Biochemist: How does an antibody grip a helical surface where acidic side chains lie right beside greasy ones? That is the problem posed by this site on an archaeal nitrogen regulatory protein P-II.

The target is: MQEVIAIIRVNKMQSTKEALSEKGFYAMSAARALGRGKQRGLQYELKPEAPESLGYEGSGYMKYVPKRVLWITVRDDQLEAVVETIINANQTRKIGDGKIFVCPVENAIRVRTGEEGDAAII

The starting antibody Fv is: VH: QVQLQQSGPRLVRPSQTLSLTCAISGDSISSPVLDWSWIRQSPSRGLEWLGRTNAGGNPRNDYAVSVKSRITVNPDTSRNQFTLQLNSVTPEDTALYYCARYRILFKPFDIWGQGTLVTVSS VL: QSALTQPASVSGSPGQSITISCTGTSSDSGRENYVSWYQQHPDKAPKVLLYEATKRASGVSSRFSGSKSGNTASLTISGLQAEDQADYHCSSLLNKYTLVFGGGTKLTVL

A model of the two together, with the target as the first chain:
Amino acid sequence: MQEVIAIIRVNKMQSTKEALSEKGFYAMSAARALGRGKQRGLQYELKPEAPESLGYEGSGYMKYVPKRVLWITVRDDQLEAVVETIINANQTRKIGDGKIFVCPVENAIRVRTGEEGDAAII
Amino acid sequence: QVQLQQSGPRLVRPSQTLSLTCAISGDSISSPVLDWSWIRQSPSRGLEWLGRTNAGGNPRNDYAVSVKSRITVNPDTSRNQFTLQLNSVTPEDTALYYCARYRILFKPFDIWGQGTLVTVSS
Amino acid sequence: QSALTQPASVSGSPGQSITISCTGTSSDSGRENYVSWYQQHPDKAPKVLLYEATKRASGVSSRFSGSKSGNTASLTISGLQAEDQADYHCSSLLNKYTLVFGGGTKLTVL
Repeated sequence: MQEVIAIIRVNKMQSTKEALSEKGFYAMSAARALGRGKQRGLQYELKPEAPESLGYEGSGYMKYVPKRVLWITVRDDQLEAVVETIINANQTRKIGDGKIFVCPVENAIRVRTGEEGDAAII
Repeated sequence: QVQLQQSGPRLVRPSQTLSLTCAISGDSISSPVLDWSWIRQSPSRGLEWLGRTNAGGNPRNDYAVSVKSRITVNPDTSRNQFTLQLNSVTPEDTALYYCARYRILFKPFDIWGQGTLVTVSS
Repeated sequence: QSALTQPASVSGSPGQSITISCTGTSSDSGRENYVSWYQQHPDKAPKVLLYEATKRASGVSSRFSGSKSGNTASLTISGLQAEDQADYHCSSLLNKYTLVFGGGTKLTVL
């Protein structure tokens, strides 16, 4: 049992969801996030009085870029299909394509029923 | 029903280039979650990983230090196959050569070609 | 020289359990659970038995089990059978991009 966590572009979220649905993967969670890396942030997000402690490089604007976090827990036999689907939906081979983290999950428990393991993630 | 079928000459003269081909059926060389490797076996050295290619991701090849200066592994996506080229061979390159599929996320070589015994001799 | 050390040979009688070790160089405690084990009969290509140190490949008998402690992985074969007589190889990442095999272990069933 594995947790797949993808940090992807905002404009790729819908197509990623559609591609995962076409492969039969419907159960997933999503959130908004700000990513920080070599891709510089949008200048208009800065206010004139923004403090230097917000991670500025001394250029007067933030380095954060809007992203989407998608996470889905899968069986081991589903892992490659999910990872392949996310890569194919998001890869442009340019900076900002995102990252995928694959984390082992020891157990899952459905709160309503007490079901455990793979039965809890369906 | 994934199969790897090897082809190429079984006798190569010293100083020439050893060239082998691995044809893939039942799978795609372009998958971003698979690598394609060459591995050789001799009584004195056992199994020796030589190098790999990933045609589905960043066009990236990785080679064992022992052969890095002489080896090239090339994908051919149009023919769904990949090749080994080993330059300037010596009798020490006499071995049983295998191609193998590598699962990037689980890291085993789970599908192997039939093997090609290559003799380097005058 | 291989960075993974295996015993050259091991033997056991039918019905016994045997264990084959695979020890990496210990400079890096961050070696992940990416040890794989292969069975190879004479004149055949290797066949994957275990991956991620402990997980059985599809169709592999539960008589084959794996463990890892520190820089040593172990393959255990319980209920030894005549057809288990083969060579056994381990593999691991040498670094993120390169791979290494152990020297191999010849198992003799007495």

Structural biologist: All structures and binding effects here are computed, not measured. Numbering runs sequentially along each chain. Initially, heavy-chain P32, V33, L105 and F106 cover target L79, E80, V83, E84 and I87. Heavy-chain R103 and light-chain K55 form salt bridges with target E80 and D76, respectively. Heavy-chain S31 hydrogen-bonds to target E84, and heavy-chain G57 makes a backbone hydrogen bond with target R93. This design is our first reference.

Biochemist: What do heavy-chain V33T and light-chain G30R do?

Structural biologist: They are predicted to destabilize the complex. The CDR-H1 valine rests against target E80, V83 and E84, while the CDR-L1 glycine has no lasting contact. This candidate cannot be placed reliably, so the cause is unclear.

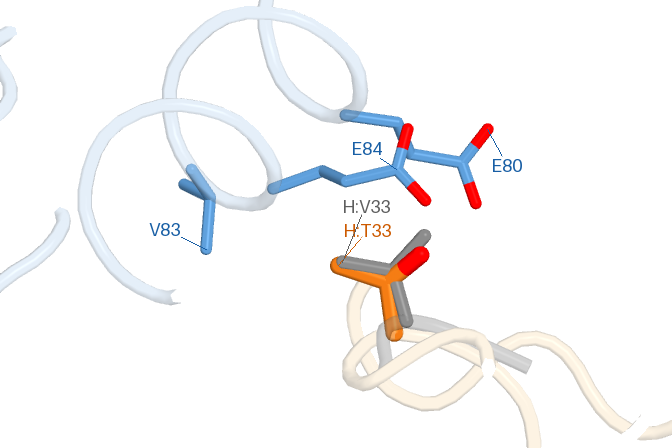
Heavy-chain V33T beside target E80, V83 and E84, with the old side chain gray, the new one orange and target residues blue. Each close-up shows one of several predicted models, with close polar atoms joined by dashes; the discussion ignores those that don't recur across predictions.

Biochemist: And heavy-chain P59L with L105R?

Structural biologist: Computed binding goes down sharply, and no dependable pose emerges. The CDR-H2 proline only grazes target R93, but the CDR-H3 leucine lies against L79, E80 and V83. A charge may suit that partly greasy patch poorly, though neither mutation is tested alone.

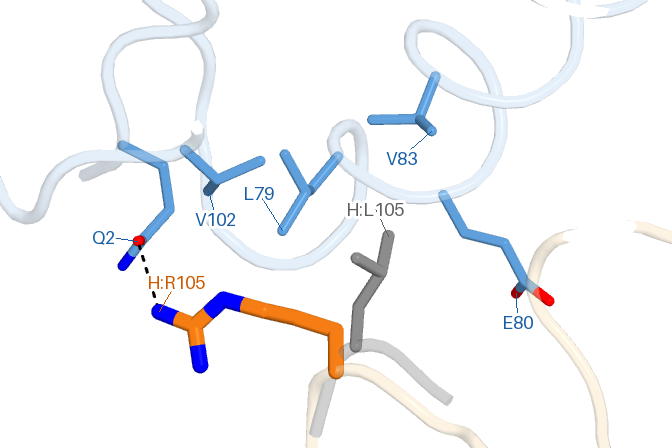
Heavy-chain L105R near target L79, E80 and V83.

Biochemist: What about heavy-chain N54F?

Structural biologist: It is predicted to bind more tightly and becomes the reference. Neither the polar asparagine nor the aromatic ring at this CDR-H2 position touches the target consistently, so contacts do not explain the gain.

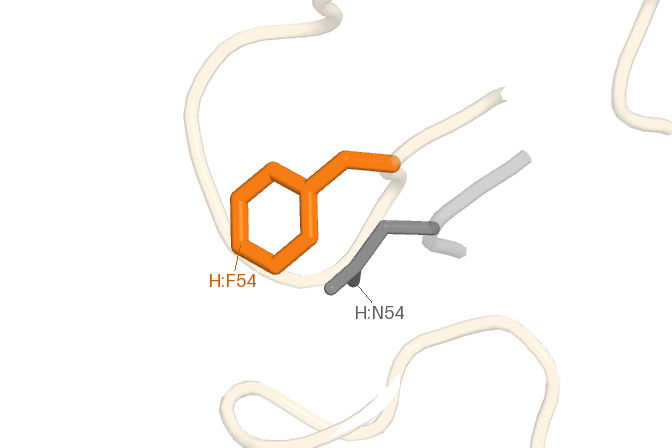
Heavy-chain N54F, with no target residue close enough to draw.

Biochemist: How do heavy-chain S31R and P32K fare?

Structural biologist: Predicted binding is improved, and both CDR-H1 mutations join the reference. The serine was by now only brushing target E84, whereas arginine packs against it and forms a salt bridge. Lysine keeps proline's packing on target E84 and I87, reaches N88, hydrogen-bonds to Q91 and adds a backbone hydrogen bond with E84. Heavy-chain V33 also picks up target E80. Long, basic side chains plausibly suit this acidic helix, despite the lysine's nearness to positive target R93, but the credit belongs to the pair.

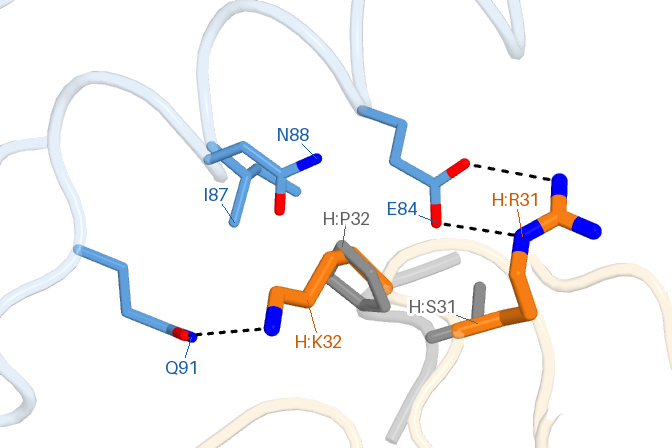
Heavy-chain S31R and P32K with target E84, I87, N88 and Q91.

Biochemist: What follows from heavy-chain G57S and L105N?

Structural biologist: The candidate is predicted to bind far more weakly, with no trustworthy placement. Polar asparagine may be a poor substitute for leucine against target L79 and V83. Serine might also disturb the CDR-H2 backbone that bonds to target R93.

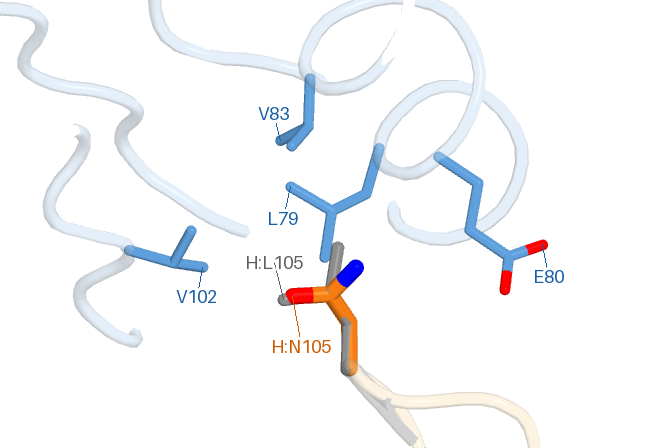
Heavy-chain L105N laid onto the earlier design's pose, near target L79, E80 and V83.

Biochemist: And heavy-chain K32N with L105W?

Structural biologist: That is computed to be strongly unfavorable, and the new contacts are uncertain. Asparagine lacks the charge and reach of the lysine spanning target E84 to Q91, while tryptophan may be too bulky for leucine's place beside target L79 and V83.

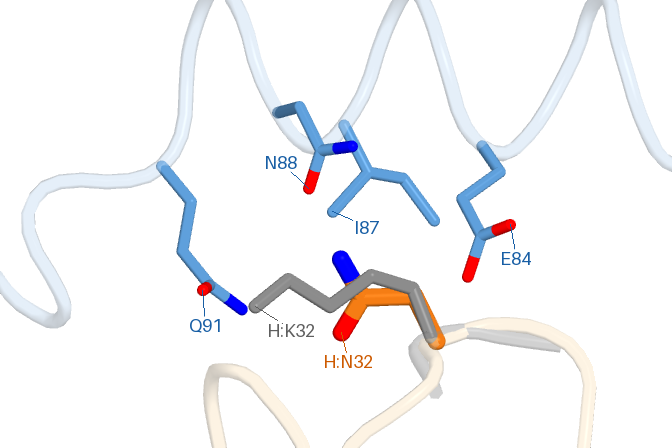
Heavy-chain K32N laid onto the earlier design's pose, near target E84, I87, N88 and Q91.

Biochemist: What happens with heavy-chain P108M and light-chain G30R?

Structural biologist: Computed binding goes up, making this the reference. Neither position, in CDR-H3 and CDR-L1 respectively, holds a steady target contact before or after. Replacing proline and glycine could alter loop flexibility, but that is conjecture.

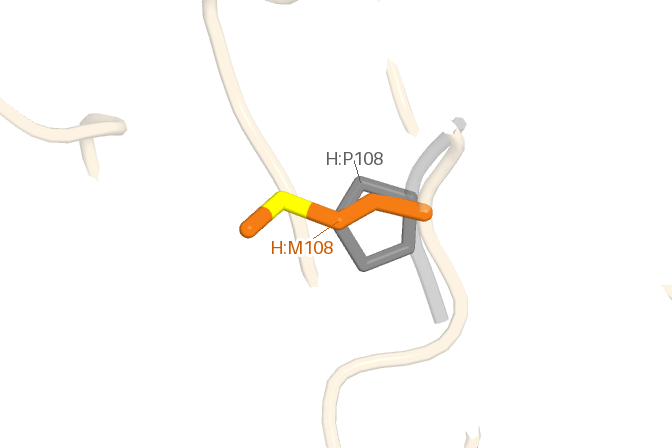
Heavy-chain P108M, with no target residue near enough to show.

Biochemist: How about heavy-chain L105V and F106N?

Structural biologist: Predicted binding is reduced. The shorter valine keeps target L79 and V83 but loses E80. Asparagine merely skims E80, where phenylalanine covered both it and L79. Heavy-chain K32 also lets go of target E84, although light-chain K55 gains packing on target D76. Thinner hydrophobic coverage is a likely cost.

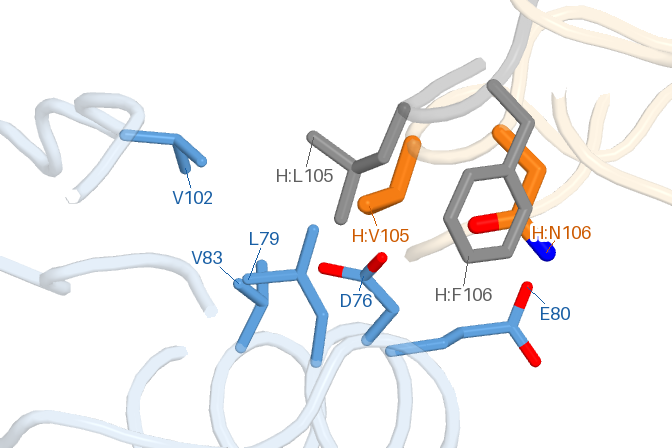
Heavy-chain L105V and F106N with target D76, L79, E80 and V83.

Biochemist: Suppose heavy-chain F106N comes with K32R instead?

Structural biologist: That pair is predicted to destabilize the complex greatly. Asparagine again gives up the ring's packing. Arginine retains target I87 and Q91 but loses E84 and N88, suggesting that charge alone does not reproduce lysine's fit. Heavy-chain R31 gains a salt bridge to target E80, yet heavy-chain G56 loses its backbone hydrogen bond to target Q91.

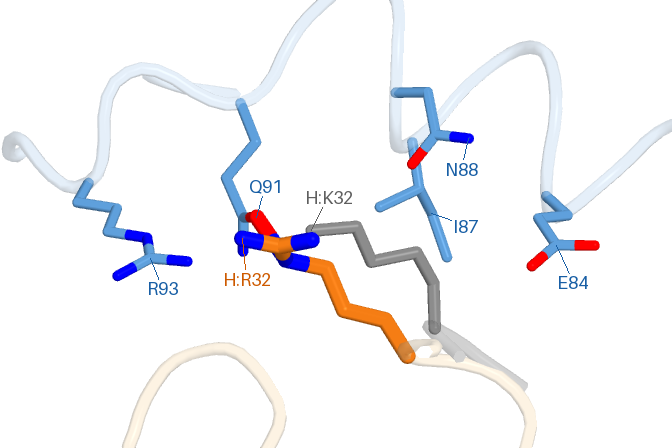
Heavy-chain K32R among target E84, I87, N88, Q91 and R93.

Biochemist: What of heavy-chain K32L with D35T?

Structural biologist: Computed binding goes down steeply. Leucine, whose side chain cannot hydrogen-bond, keeps only target I87 from lysine's partners. Heavy-chain R31, V33 and G56 also shed contacts. Heavy-chain position 35 has no stable contact either way, though an indirect effect remains possible.

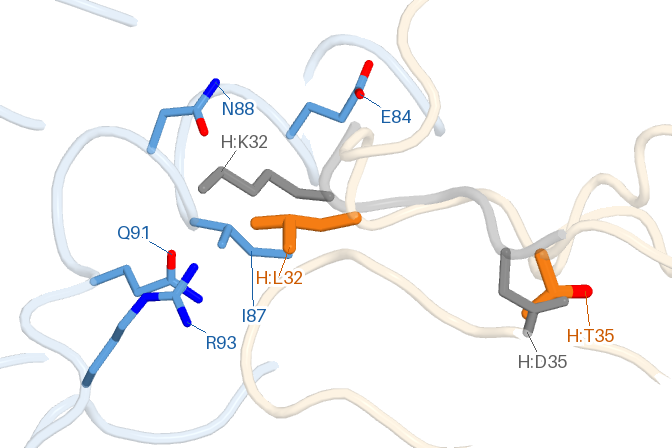
Heavy-chain K32L and D35T with target E84, I87, N88 and Q91.

Biochemist: And heavy-chain K32Y plus A55W?

Structural biologist: Predicted binding is greatly reduced. Tyrosine holds target I87 and Q91, but not E84 or N88. In CDR-H2, tryptophan loses alanine's glancing touch on target R93, and neighboring heavy-chain G56 loses its bond to target Q91. The loops may accommodate these large rings poorly.

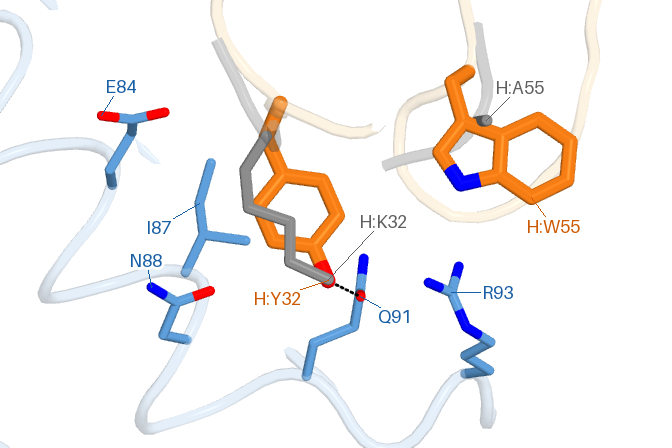
Heavy-chain K32Y and A55W with target I87, Q91 and R93.

Biochemist: Where do heavy-chain R31N and G57T lead?

Structural biologist: They are computed to be highly unfavorable, leaving the binding geometry unresolved. Neutral asparagine cannot replace arginine's salt bridge to target E84, and branched threonine may strain the backbone where glycine meets target R93. Either could be responsible.

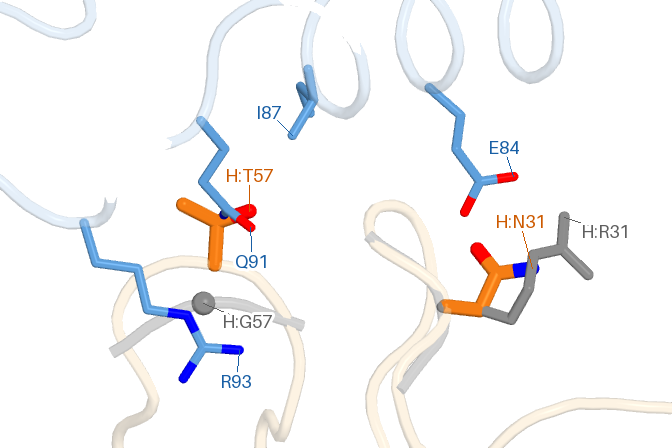
Heavy-chain R31N and G57T laid onto the earlier design's pose, near target E84, Q91 and R93.

Biochemist: What about heavy-chain G57S with M108E?

Structural biologist: This candidate is predicted to bind more weakly. Serine preserves the backbone bond to target R93 and adds one to Q91, but heavy-chain G56 loses its own. Heavy-chain K32 trades packing on target E84 for a hydrogen bond to N88. Glutamate, like methionine, makes no steady contact. These exchanges give no clear explanation, though extra negative charge may be unwelcome near an acidic site.

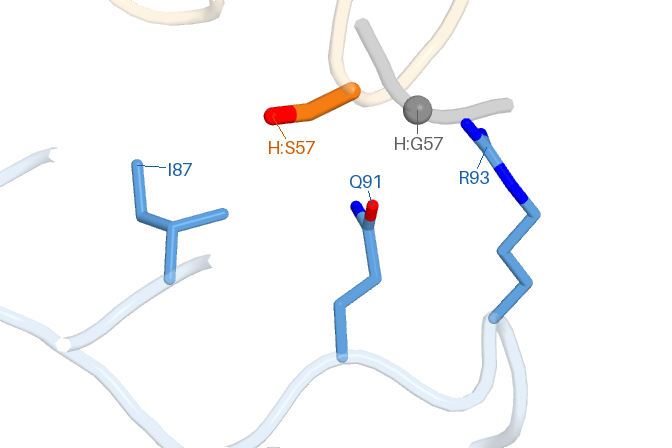
Heavy-chain G57S beside target I87, Q91 and R93.

Biochemist: How do heavy-chain V33P and N58P behave?

Structural biologist: Computed binding goes down a long way. The CDR-H1 proline keeps only target V83, dropping valine's E80 and E84, while the CDR-H2 proline packs against target R93, which asparagine hardly reached. The heavy-chain R31 salt bridge shifts from target E84 to E80, and heavy-chain K32 loses packing on target E84 and N88. The added backbone constraints may reshape the loops.

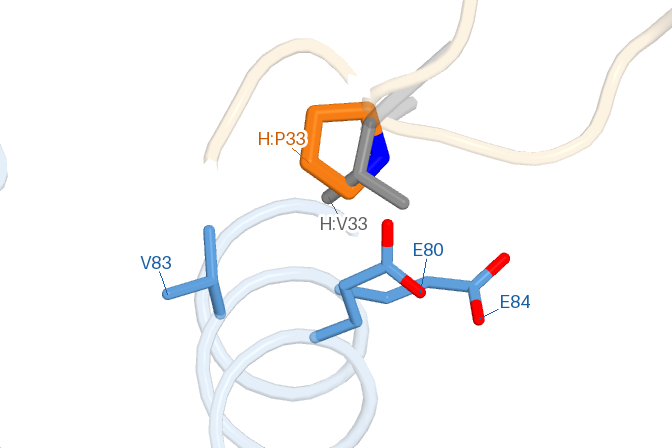
Heavy-chain V33P beside target E80, V83 and E84.

Biochemist: And heavy-chain K32N alone?

Structural biologist: It is computed to be unfavorable. Asparagine touches target I87 and hydrogen-bonds to N88 and Q91, but loses E84, and heavy-chain R31, V33 and G56 lose contacts too. This isolates a preference for lysine over asparagine, perhaps because its broader packing helps seat the loop.

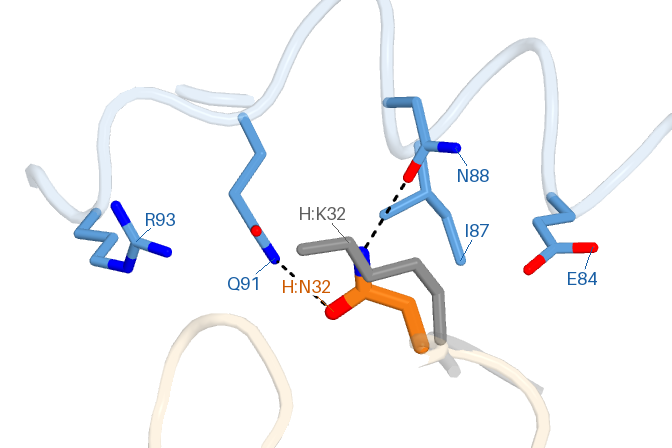
Heavy-chain K32N among target E84, I87, N88 and Q91.

Biochemist: What do heavy-chain K32P and V33T give?

Structural biologist: Predicted binding is essentially unchanged, so the reference stays. Proline gives up target N88 and Q91 but packs against E84 and I87. Threonine loses target E80, keeps V83 and E84, and hydrogen-bonds to E84, while heavy-chain N58 gains a hydrogen bond to the backbone of target R93. These additions may offset the missing lysine.

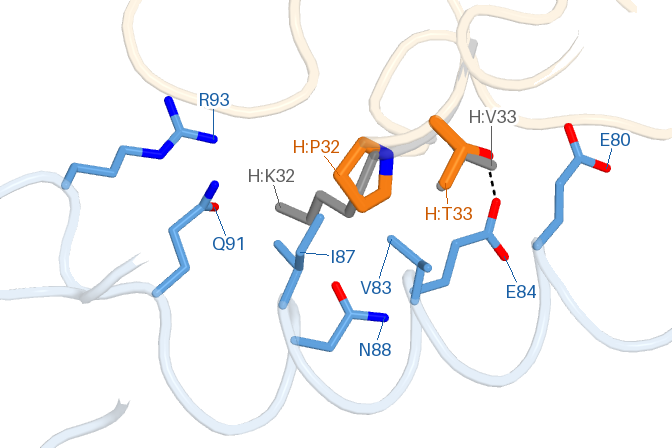
Heavy-chain K32P and V33T with target V83, E84, I87 and R93.

Biochemist: Which design comes out best overall?

Structural biologist: The one carrying heavy-chain S31R, P32K, N54F and P108M with light-chain G30R. It is predicted to bind far more tightly than the start, with a confidently modelled interface.

Its sequence is: VH: QVQLQQSGPRLVRPSQTLSLTCAISGDSISRKVLDWSWIRQSPSRGLEWLGRTFAGGNPRNDYAVSVKSRITVNPDTSRNQFTLQLNSVTPEDTALYYCARYRILFKMFDIWGQGTLVTVSS VL: QSALTQPASVSGSPGQSITISCTGTSSDSRRENYVSWYQQHPDKAPKVLLYEATKRASGVSSRFSGSKSGNTASLTISGLQAEDQADYHCSSLLNKYTLVFGGGTKLTVL

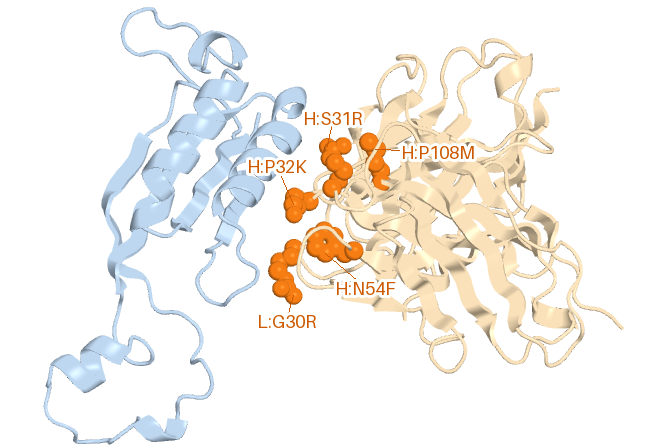
The whole final complex, with the target pale blue, the binder pale orange and side chains that differ from the start as orange spheres.

Biochemist: So what does this target want from a binder?

Structural biologist: The predictions favor positive charges around a hydrophobic center. Heavy-chain R31, heavy-chain R103 and light-chain K55 pair with target E84, E80 and D76, respectively, while heavy-chain V33, L105 and F106 cover the patch around target L79 and V83. Heavy-chain G56 and G57 supply backbone hydrogen bonds to target Q91 and R93. Heavy-chain position 32 seems to need a side chain that packs on both target E84 and I87: lysine does, as does proline alongside heavy-chain T33.

On the heavy chain, the predictions discourage asparagine at 32. Judging only from paired mutations, they also disfavor arginine, leucine or tyrosine there, proline at 33, and replacing R31, G57, L105 or F106.